The starting design is a 66-residue minibinder directed at a diguanylate cyclase from Bacillaceae, possibly a single domain of that enzyme. Every structure and every effect on binding described here comes from computation, not experiment.

Target sequence: MRLNNVRSFDEALNRAIQDAATDENKPLSLLVIDIDHFKKVNDTYGHAAGDIVLKQFGKTLRSATRLNDVVSRNGGEEFTILLGDCSNKEAIEIGERVRAIIEENSFMITKDISIHITASIGASTFPETVPSPSQLYQEADEALYQAKRSGRNRIYSNEQTVKVY

Starting design: MREFTPEEMLARARELAAGEPPGVRGRVLLILRIRNYSRPSELVTQREMEEVLARARAINRRRAEF

Co-folded model of the target and the binder:
Amino acid sequence: MRLNNVRSFDEALNRAIQDAATDENKPLSLLVIDIDHFKKVNDTYGHAAGDIVLKQFGKTLRSATRLNDVVSRNGGEEFTILLGDCSNKEAIEIGERVRAIIEENSFMITKDISIHITASIGASTFPETVPSPSQLYQEADEALYQAKRSGRNRIYSNEQTVKVY
Amino acid sequence: MREFTPEEMLARARELAAGEPPGVRGRVLLILRIRNYSRPSELVTQREMEEVLARARAINRRRAEF
Repeated sequence: MRLNNVRSFDEALNRAIQDAATDENKPLSLLVIDIDHFKKVNDTYGHAAGDIVLKQFGKTLRSATRLNDVVSRNGGEEFTILLGDCSNKEAIEIGERVRAIIEENSFMITKDISIHITASIGASTFPETVPSPSQLYQEADEALYQAKRSGRNRIYSNEQTVKVY
Repeated sequence: MREFTPEEMLARARELAAGEPPGVRGRVLLILRIRNYSRPSELVTQREMEEVLARARAINRRRAEF
């Protein structure tokens, strides 16, 4: 499994931010994704199994996203998806599709053992749910926290809209 | 107030987060990259970097509670 390298990630990130800053019809969304109970996978099956799950998880995310969407891993069991030209509604739809694919998937950790995992997802969107791209991560993380508190295996967005009337 | 160019910011952020768990390091770098591209004419300050690190730590602690 190979995610975008750092240079490719930076170029895509910058482009998506500039597009959103200059074109109000190209909102920028961020999904923050965390594997539910990942510590338990490592504790039960060992770190080698956990690494296999992480690899398959990243591959699954890339297969479930568009060509220009940027999937990255922040370390541990957290992944992000940067969604250029993507409204909050669209981000929730993409996130729900990702969640369902993960829930349905059988993760082969050895040739004889497979497991099922779920993921919790938080979404944020500039300018719909945050007034600045610099707030995207914090708001997506807050939404992720709500997803985990409300039972995991779900997507949340704080559908907070900065409205100027 | 100490300010950093984009190149200096990344190097300093890596140093500042070097002793942190991987999740904290990844969050600091992601948040600072987004901030830098959002306001490229405003250099990142030492205070901003420290605030981002504190936030990344708080997020890490909150997730450990699950």

The binder docks through its second and third helices. From helix 2, Leu30, Ile31, Ile34, Tyr37 and Ser38 cover a largely hydrophobic target surface of Phe9, Leu13, Pro133 and Tyr137, while Arg27 and Arg33 pair with the target's Glu78 and Asp10. From helix 3, Ile59, Arg62 and Arg63 gather around the target's Asp141. The binder's terminal Phe66 rests on the target's Tyr145, Lys148 and Arg149.

## Trial 1: G26T and F66Q

Introduced into the starting design, G26T and F66Q impair predicted binding. The variant has no reliable pose, so its contacts are unknown. Threonine adds bulk where the binder's Gly26 grazes the target's Asn74, and glutamine removes the terminal aromatic ring. Either could be responsible.

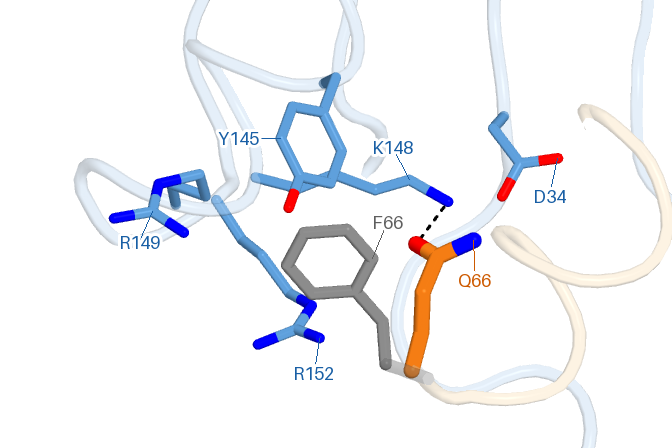
F66Q near the target's Tyr145, Lys148 and Arg149, with the old side chain gray, the new one orange and target residues blue. Throughout, dashed lines are the polar contacts of just the one model drawn; the text follows the consensus of the predictions, so the two can differ.

## Trial 2: R33K

According to the prediction, R33K makes the binder better at holding the target. In helix 2, lysine keeps arginine's salt bridge to the target's Asp10 and also packs against that residue, which suggests a closer fit for the slimmer side chain. R33K is carried forward.

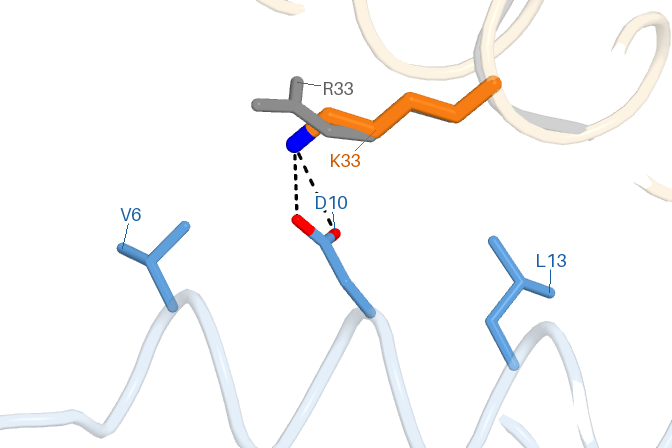
R33K beside the target's Asp10 and Leu13.

## Trial 3: I34L and F66R

Against I34L with F66R, the best design so far remains the better predicted binder. Leucine keeps the target's Leu13 but trades Ile17 and Pro133 for Leu136 and Tyr137. Arginine exchanges the ring's packing for salt bridges to the target's Asp34 and Glu77, and lies near the target's Lys148, where like charges may repel.

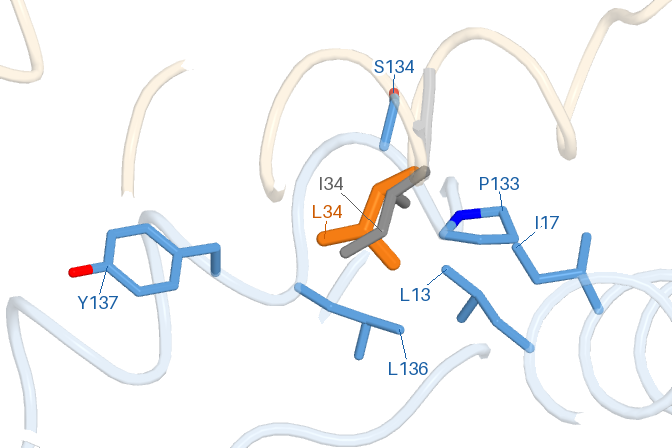
I34L among the target's Leu13, Ile17, Pro133, Leu136 and Tyr137.

## Trial 4: G26Q and I59R

In the modelled complex, the G26Q/I59R variant binds far less favorably than the best design so far. Glutamine hydrogen-bonds to the backbone of the target's Gly75. Arginine gives up packing on the target's Tyr137, pairs with Asp34, Glu78 and Asp141, and approaches the positive Lys148. The binder's Arg63 meanwhile loses its bridge to Asp141, so the arginines may be competing, though neither substitution is isolated.

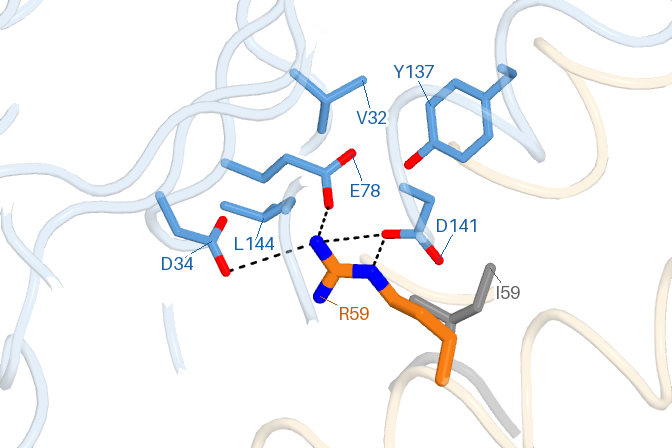
I59R near the target's Asp34, Glu78, Tyr137 and Asp141.

## Trial 5: F66R

With F66R, the binder's predicted hold on the target loosens. Phenylalanine lies against the target's Tyr145 and Lys148, whereas arginine only brushes Arg152. This basic patch appears to suit an uncharged ring better than another positive charge.

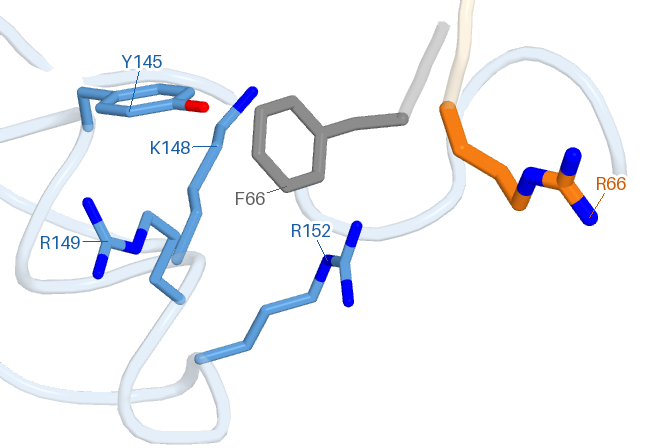
F66R near the target's Tyr145, Lys148 and Arg152.

## Trial 6: R62M

Swapped into the best design so far, R62M impairs computed binding. Methionine still packs on the target's Tyr145 but cannot form arginine's salt bridges to Asp141 and Glu142. Charge pairing therefore seems to matter at this helix 3 position.

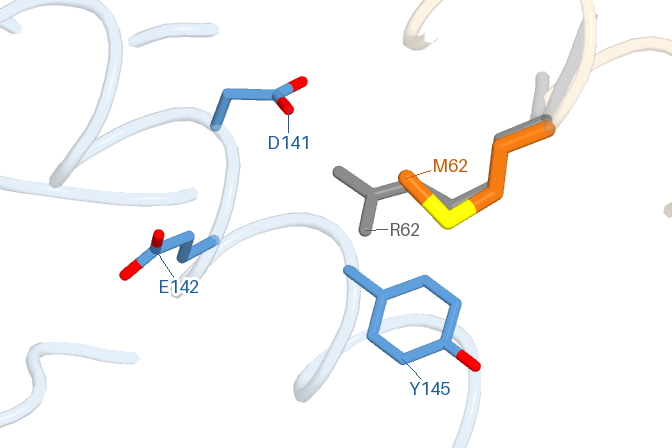
R62M beside the target's Asp141, Glu142 and Tyr145.

## Trial 7: Y37L and I59H

Y37L and I59H are predicted to make the binder far worse at holding the target. Leucine retains tyrosine's contacts with the target's Leu13, Asn14, Ile17 and Gln18. Histidine hydrogen-bonds to the target's Asp141 but leaves Tyr137, and the binder's Arg62 loses its bridge to Asp141. The contacts point toward position 59, although the smaller side chain at 37 may also contribute.

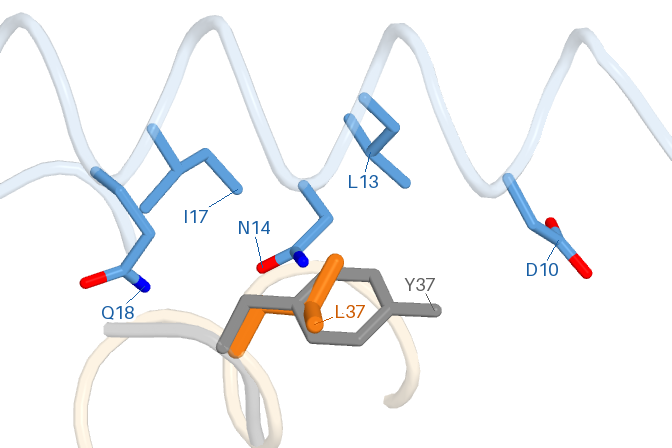
Y37L against the target's Leu13, Asn14, Ile17 and Gln18.

## Trial 8: K33R, I59T and R62K

The best design so far is expected to outperform a variant with K33R, I59T and R62K. The first substitution undoes the gain of trial 2. Threonine replaces isoleucine's packing with a hydrogen bond to the target's Asp141. Lysine at 62 stays on the target's Tyr145 but forms no salt bridge, so a positive charge alone may not reproduce arginine's reach.

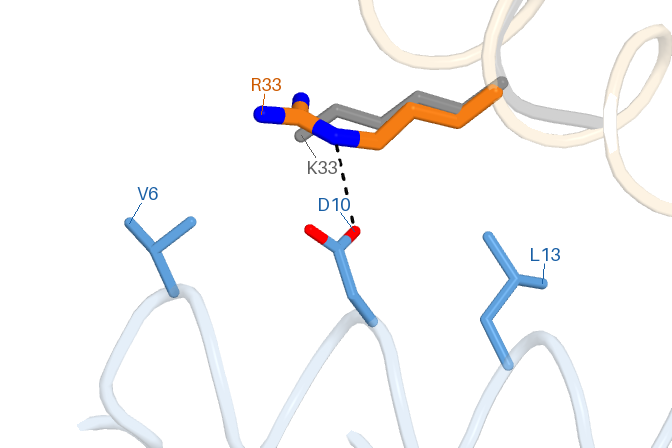
K33R beside the target's Asp10 and Leu13.

## Trial 9: G19R and F66R

In the modelled complex, the G19R/F66R variant binds less favorably than the best design so far. The binder's loop position 19 has no lasting target contact with either residue. Arg66 again forfeits packing on the target's Tyr145 and Lys148, which, given trial 5, could account for the result.

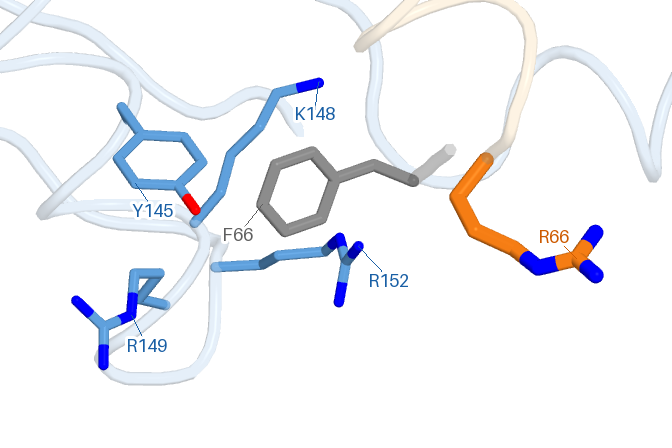
F66R near the target's Tyr145, Lys148, Arg149 and Arg152.

## Trial 10: P22Q and Y37N

With P22Q and Y37N, the computed hold loosens. Glutamine, like proline, only skims the target's Asn74 and Gly75. Asparagine hydrogen-bonds to the target's Asn14 but loses Ile17 and Gln18, and the binder's Lys33 and Ile34 also lose some packing. A small polar residue may cover this surface poorly, though removing the proline could matter too.

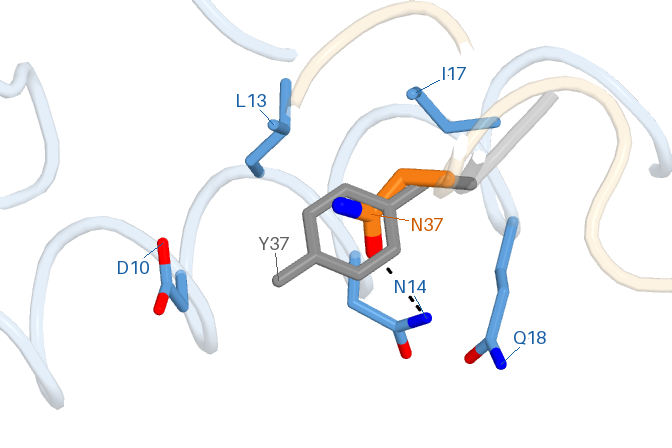
Y37N near the target's Leu13, Asn14, Ile17 and Gln18.

## Trial 11: G23S, L30Y and I34L

Swapped in together, G23S, L30Y and I34L boost predicted binding. Tyrosine at 30 shifts from leucine's partners, the target's Phe9 and Tyr137, to the target's strand residues Leu30, Asn74 and Thr80. Ser23 makes only glancing contact, as glycine did, and Leu34 sits more loosely than isoleucine, while the binder's Lys33 gains packing on the target's Leu13. The ring's longer reach is a plausible but unisolated cause. All three substitutions are kept.

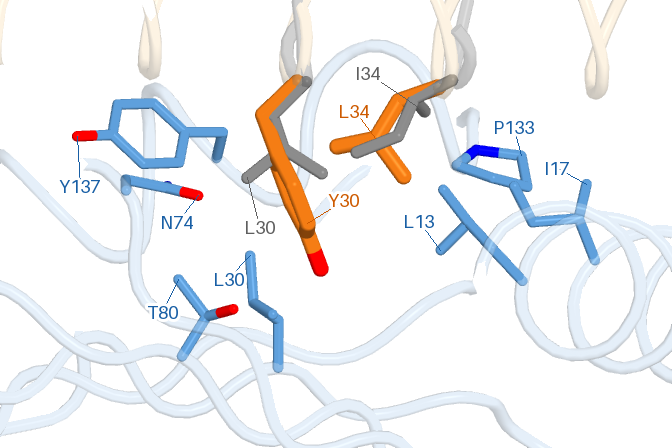
L30Y and I34L near the target's Leu13, Leu30, Asn74 and Thr80.

## Trial 12: F66R

According to the prediction, F66R makes the updated binder worse at holding the target. Phenylalanine packs on the target's Lys148, while arginine finds no stable partner, in line with trial 5.

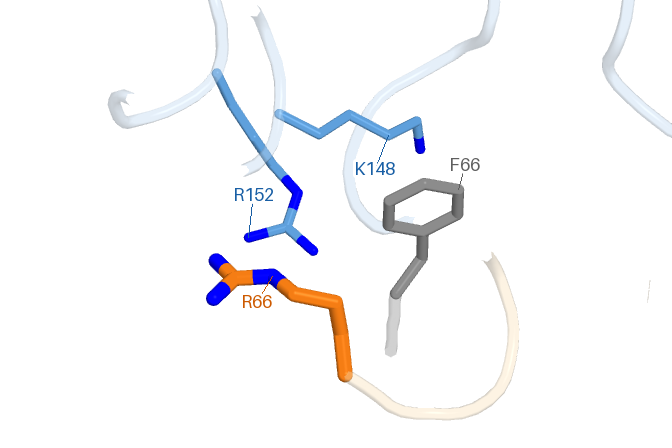
F66R near the target's Lys148 and Arg152, with the old binder laid onto the new pose.

## Trial 13: R62A, E65M and F66Y

Against R62A, E65M and F66Y, the best design so far remains the better predicted binder. Alanine gives up the salt bridge to the target's Asp141 and the packing on Tyr145, a likely cost in view of trial 6. Tyrosine moves from the target's Lys148 to Arg152, and the binder's position 65 stays clear of the interface.

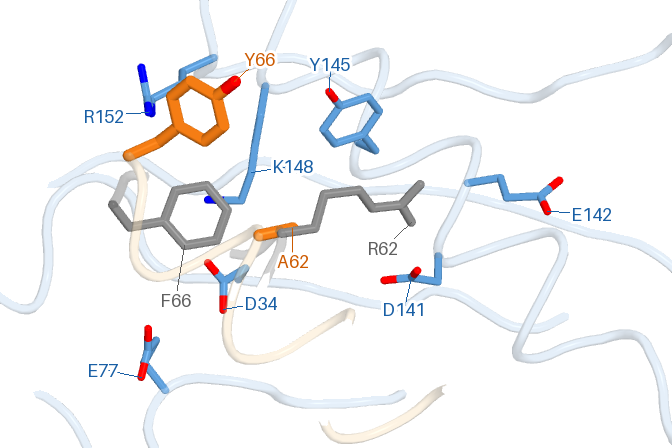
F66Y and R62A near the target's Asp141, Tyr145, Lys148 and Arg152.

## Trial 14: S38K and F66R

The S38K/F66R variant is computed to bind far less favorably than the best design so far, and its placement is too uncertain to assign contacts. F66R alone costs less, which implicates the lysine. The binder's Ser38 sits against the target's Pro133, where a long charged side chain may not fit.

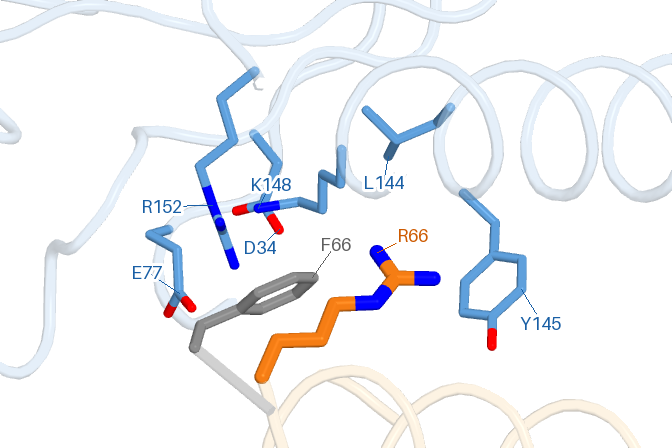
F66R near the target's Tyr145, Lys148 and Arg152.

## Trial 15: I59M, N60D and E65A

With I59M, N60D and E65A, the predicted hold is essentially unchanged. Methionine keeps isoleucine's packing on the target's Asp141 and adds Tyr137 and Gln138, while positions 60 and 65 make no lasting contact. The gain may be offset, since the binder's Arg35 leaves the target's Ser134 and its Arg63 no longer pairs with the target's Asp34. The substitutions are not kept.

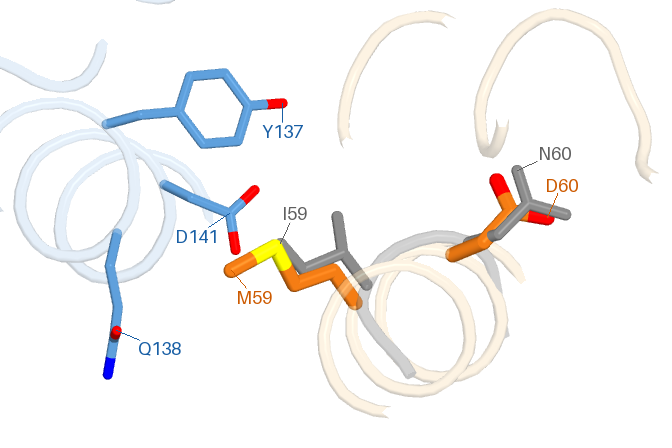
I59M and N60D, shown with the target's Tyr137, Gln138 and Asp141.

## Trial 16: I31A, M49F and I59F

Swapped into the best design so far, I31A, M49F and I59F impair computed binding. Alanine largely gives up isoleucine's packing on the target's Tyr137, and position 49 lies off the interface. Phe59 extends to the target's Leu144 and Tyr145, but the binder's Arg62 loses the target's Asp141 and its Arg27 loses a hydrogen bond to Tyr137. Both lost packing and crowding could contribute.

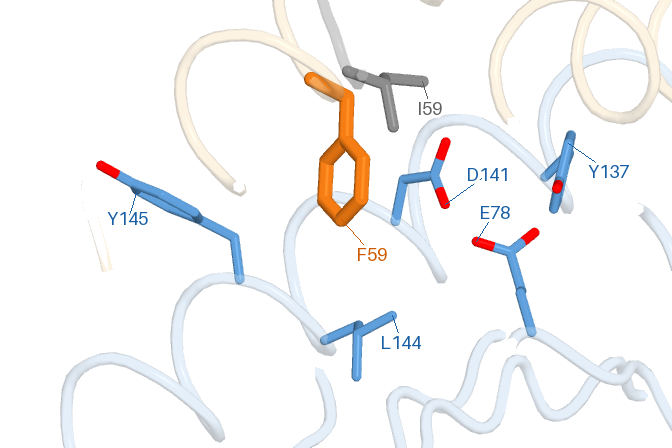
I59F among the target's Tyr137, Asp141, Leu144 and Tyr145.

## Trial 17: L34Y

According to the prediction, L34Y makes the binder far worse at holding the target. Where leucine makes only light contact, tyrosine packs on the target's Leu13, Leu30 and Leu136. However, the binder's Tyr30 loses the target's Leu30, Lys33 loses Leu13, and Arg27 stops packing on Tyr137. The ring appears too large, gaining contacts at its neighbors' expense.

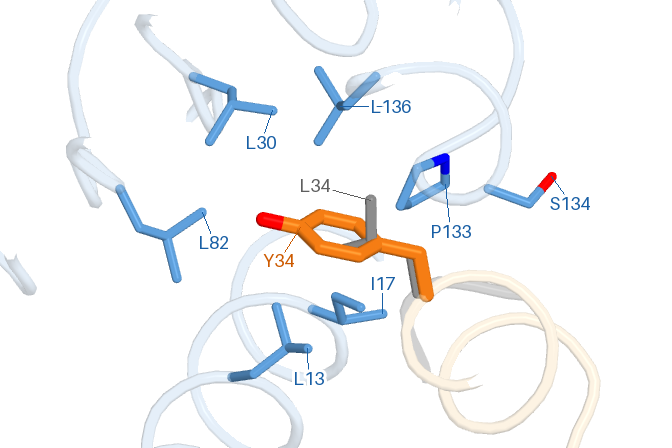
L34Y among the target's Leu13, Leu30 and Leu136.

## Trial 18: R35L and N60E

With R35L and N60E, the variant is expected to outperform the best design so far. Leucine packs on the target's Ser134 as arginine did, Glu60 has no steady target partner, and the binder's Arg63 gains a hydrogen bond to the target's Tyr137. These small differences do not clearly explain the gain. Both substitutions are kept.

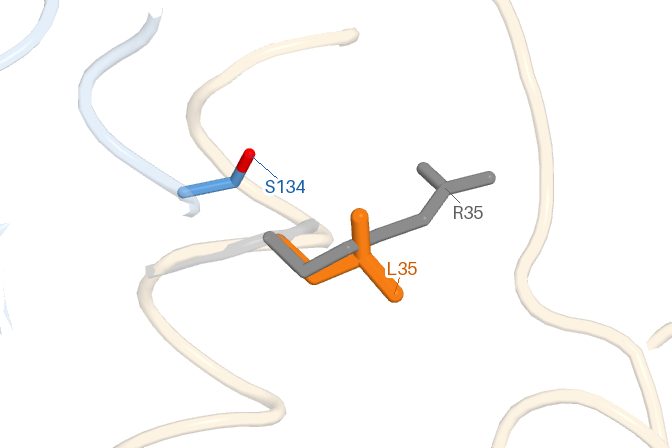
R35L beside the target's Ser134.

## The final design

The best design overall carries G23S, L30Y, R33K, I34L, R35L and N60E. It is predicted to bind far better than the starting design, with a confidently modelled interface.

Final design: MREFTPEEMLARARELAAGEPPSVRGRVLYILKLLNYSRPSELVTQREMEEVLARARAIERRRAEF

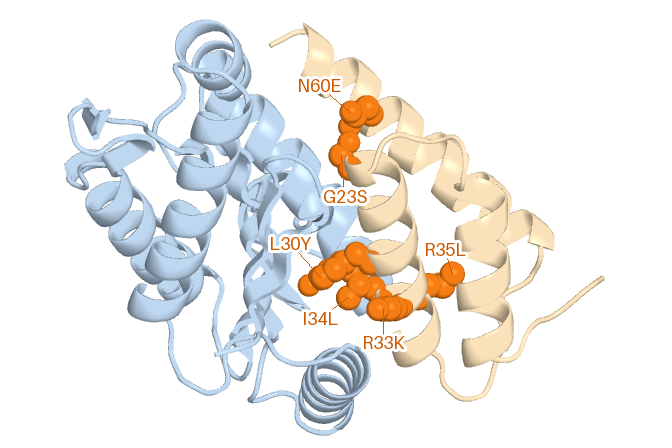
The whole final complex, with the target pale blue, the binder pale orange and side chains that differ from the start as orange spheres.

## What the target wants

Along helix 2, the predictions favor close packing without crowding. The favored binder has tyrosine at 30 reaching the target's strands, isoleucine at 31 on the target's Tyr137, lysine at 33 pairing with Asp10, and a medium aliphatic residue at 34. Leucine at 35, tyrosine at 37 and a small residue at 38 complete this face, although positions 30, 31, 35, 37 and 38 are only ever changed in combination.

At the target's acidic patch, the predictions favor arginine at binder position 62, with isoleucine or perhaps methionine at 59. The binder's Arg27 and Arg63, never substituted, supply further salt bridges. Phenylalanine at 66 suits the target's Tyr145 and Lys148.

The predictions disfavor arginine at 66, tyrosine at 34, loss of arginine at 62 and probably lysine at 38. Charged, polar or aromatic residues at 59 appear only in variants with weaker predicted binding. New contacts seem to offer little when they displace those of neighboring side chains.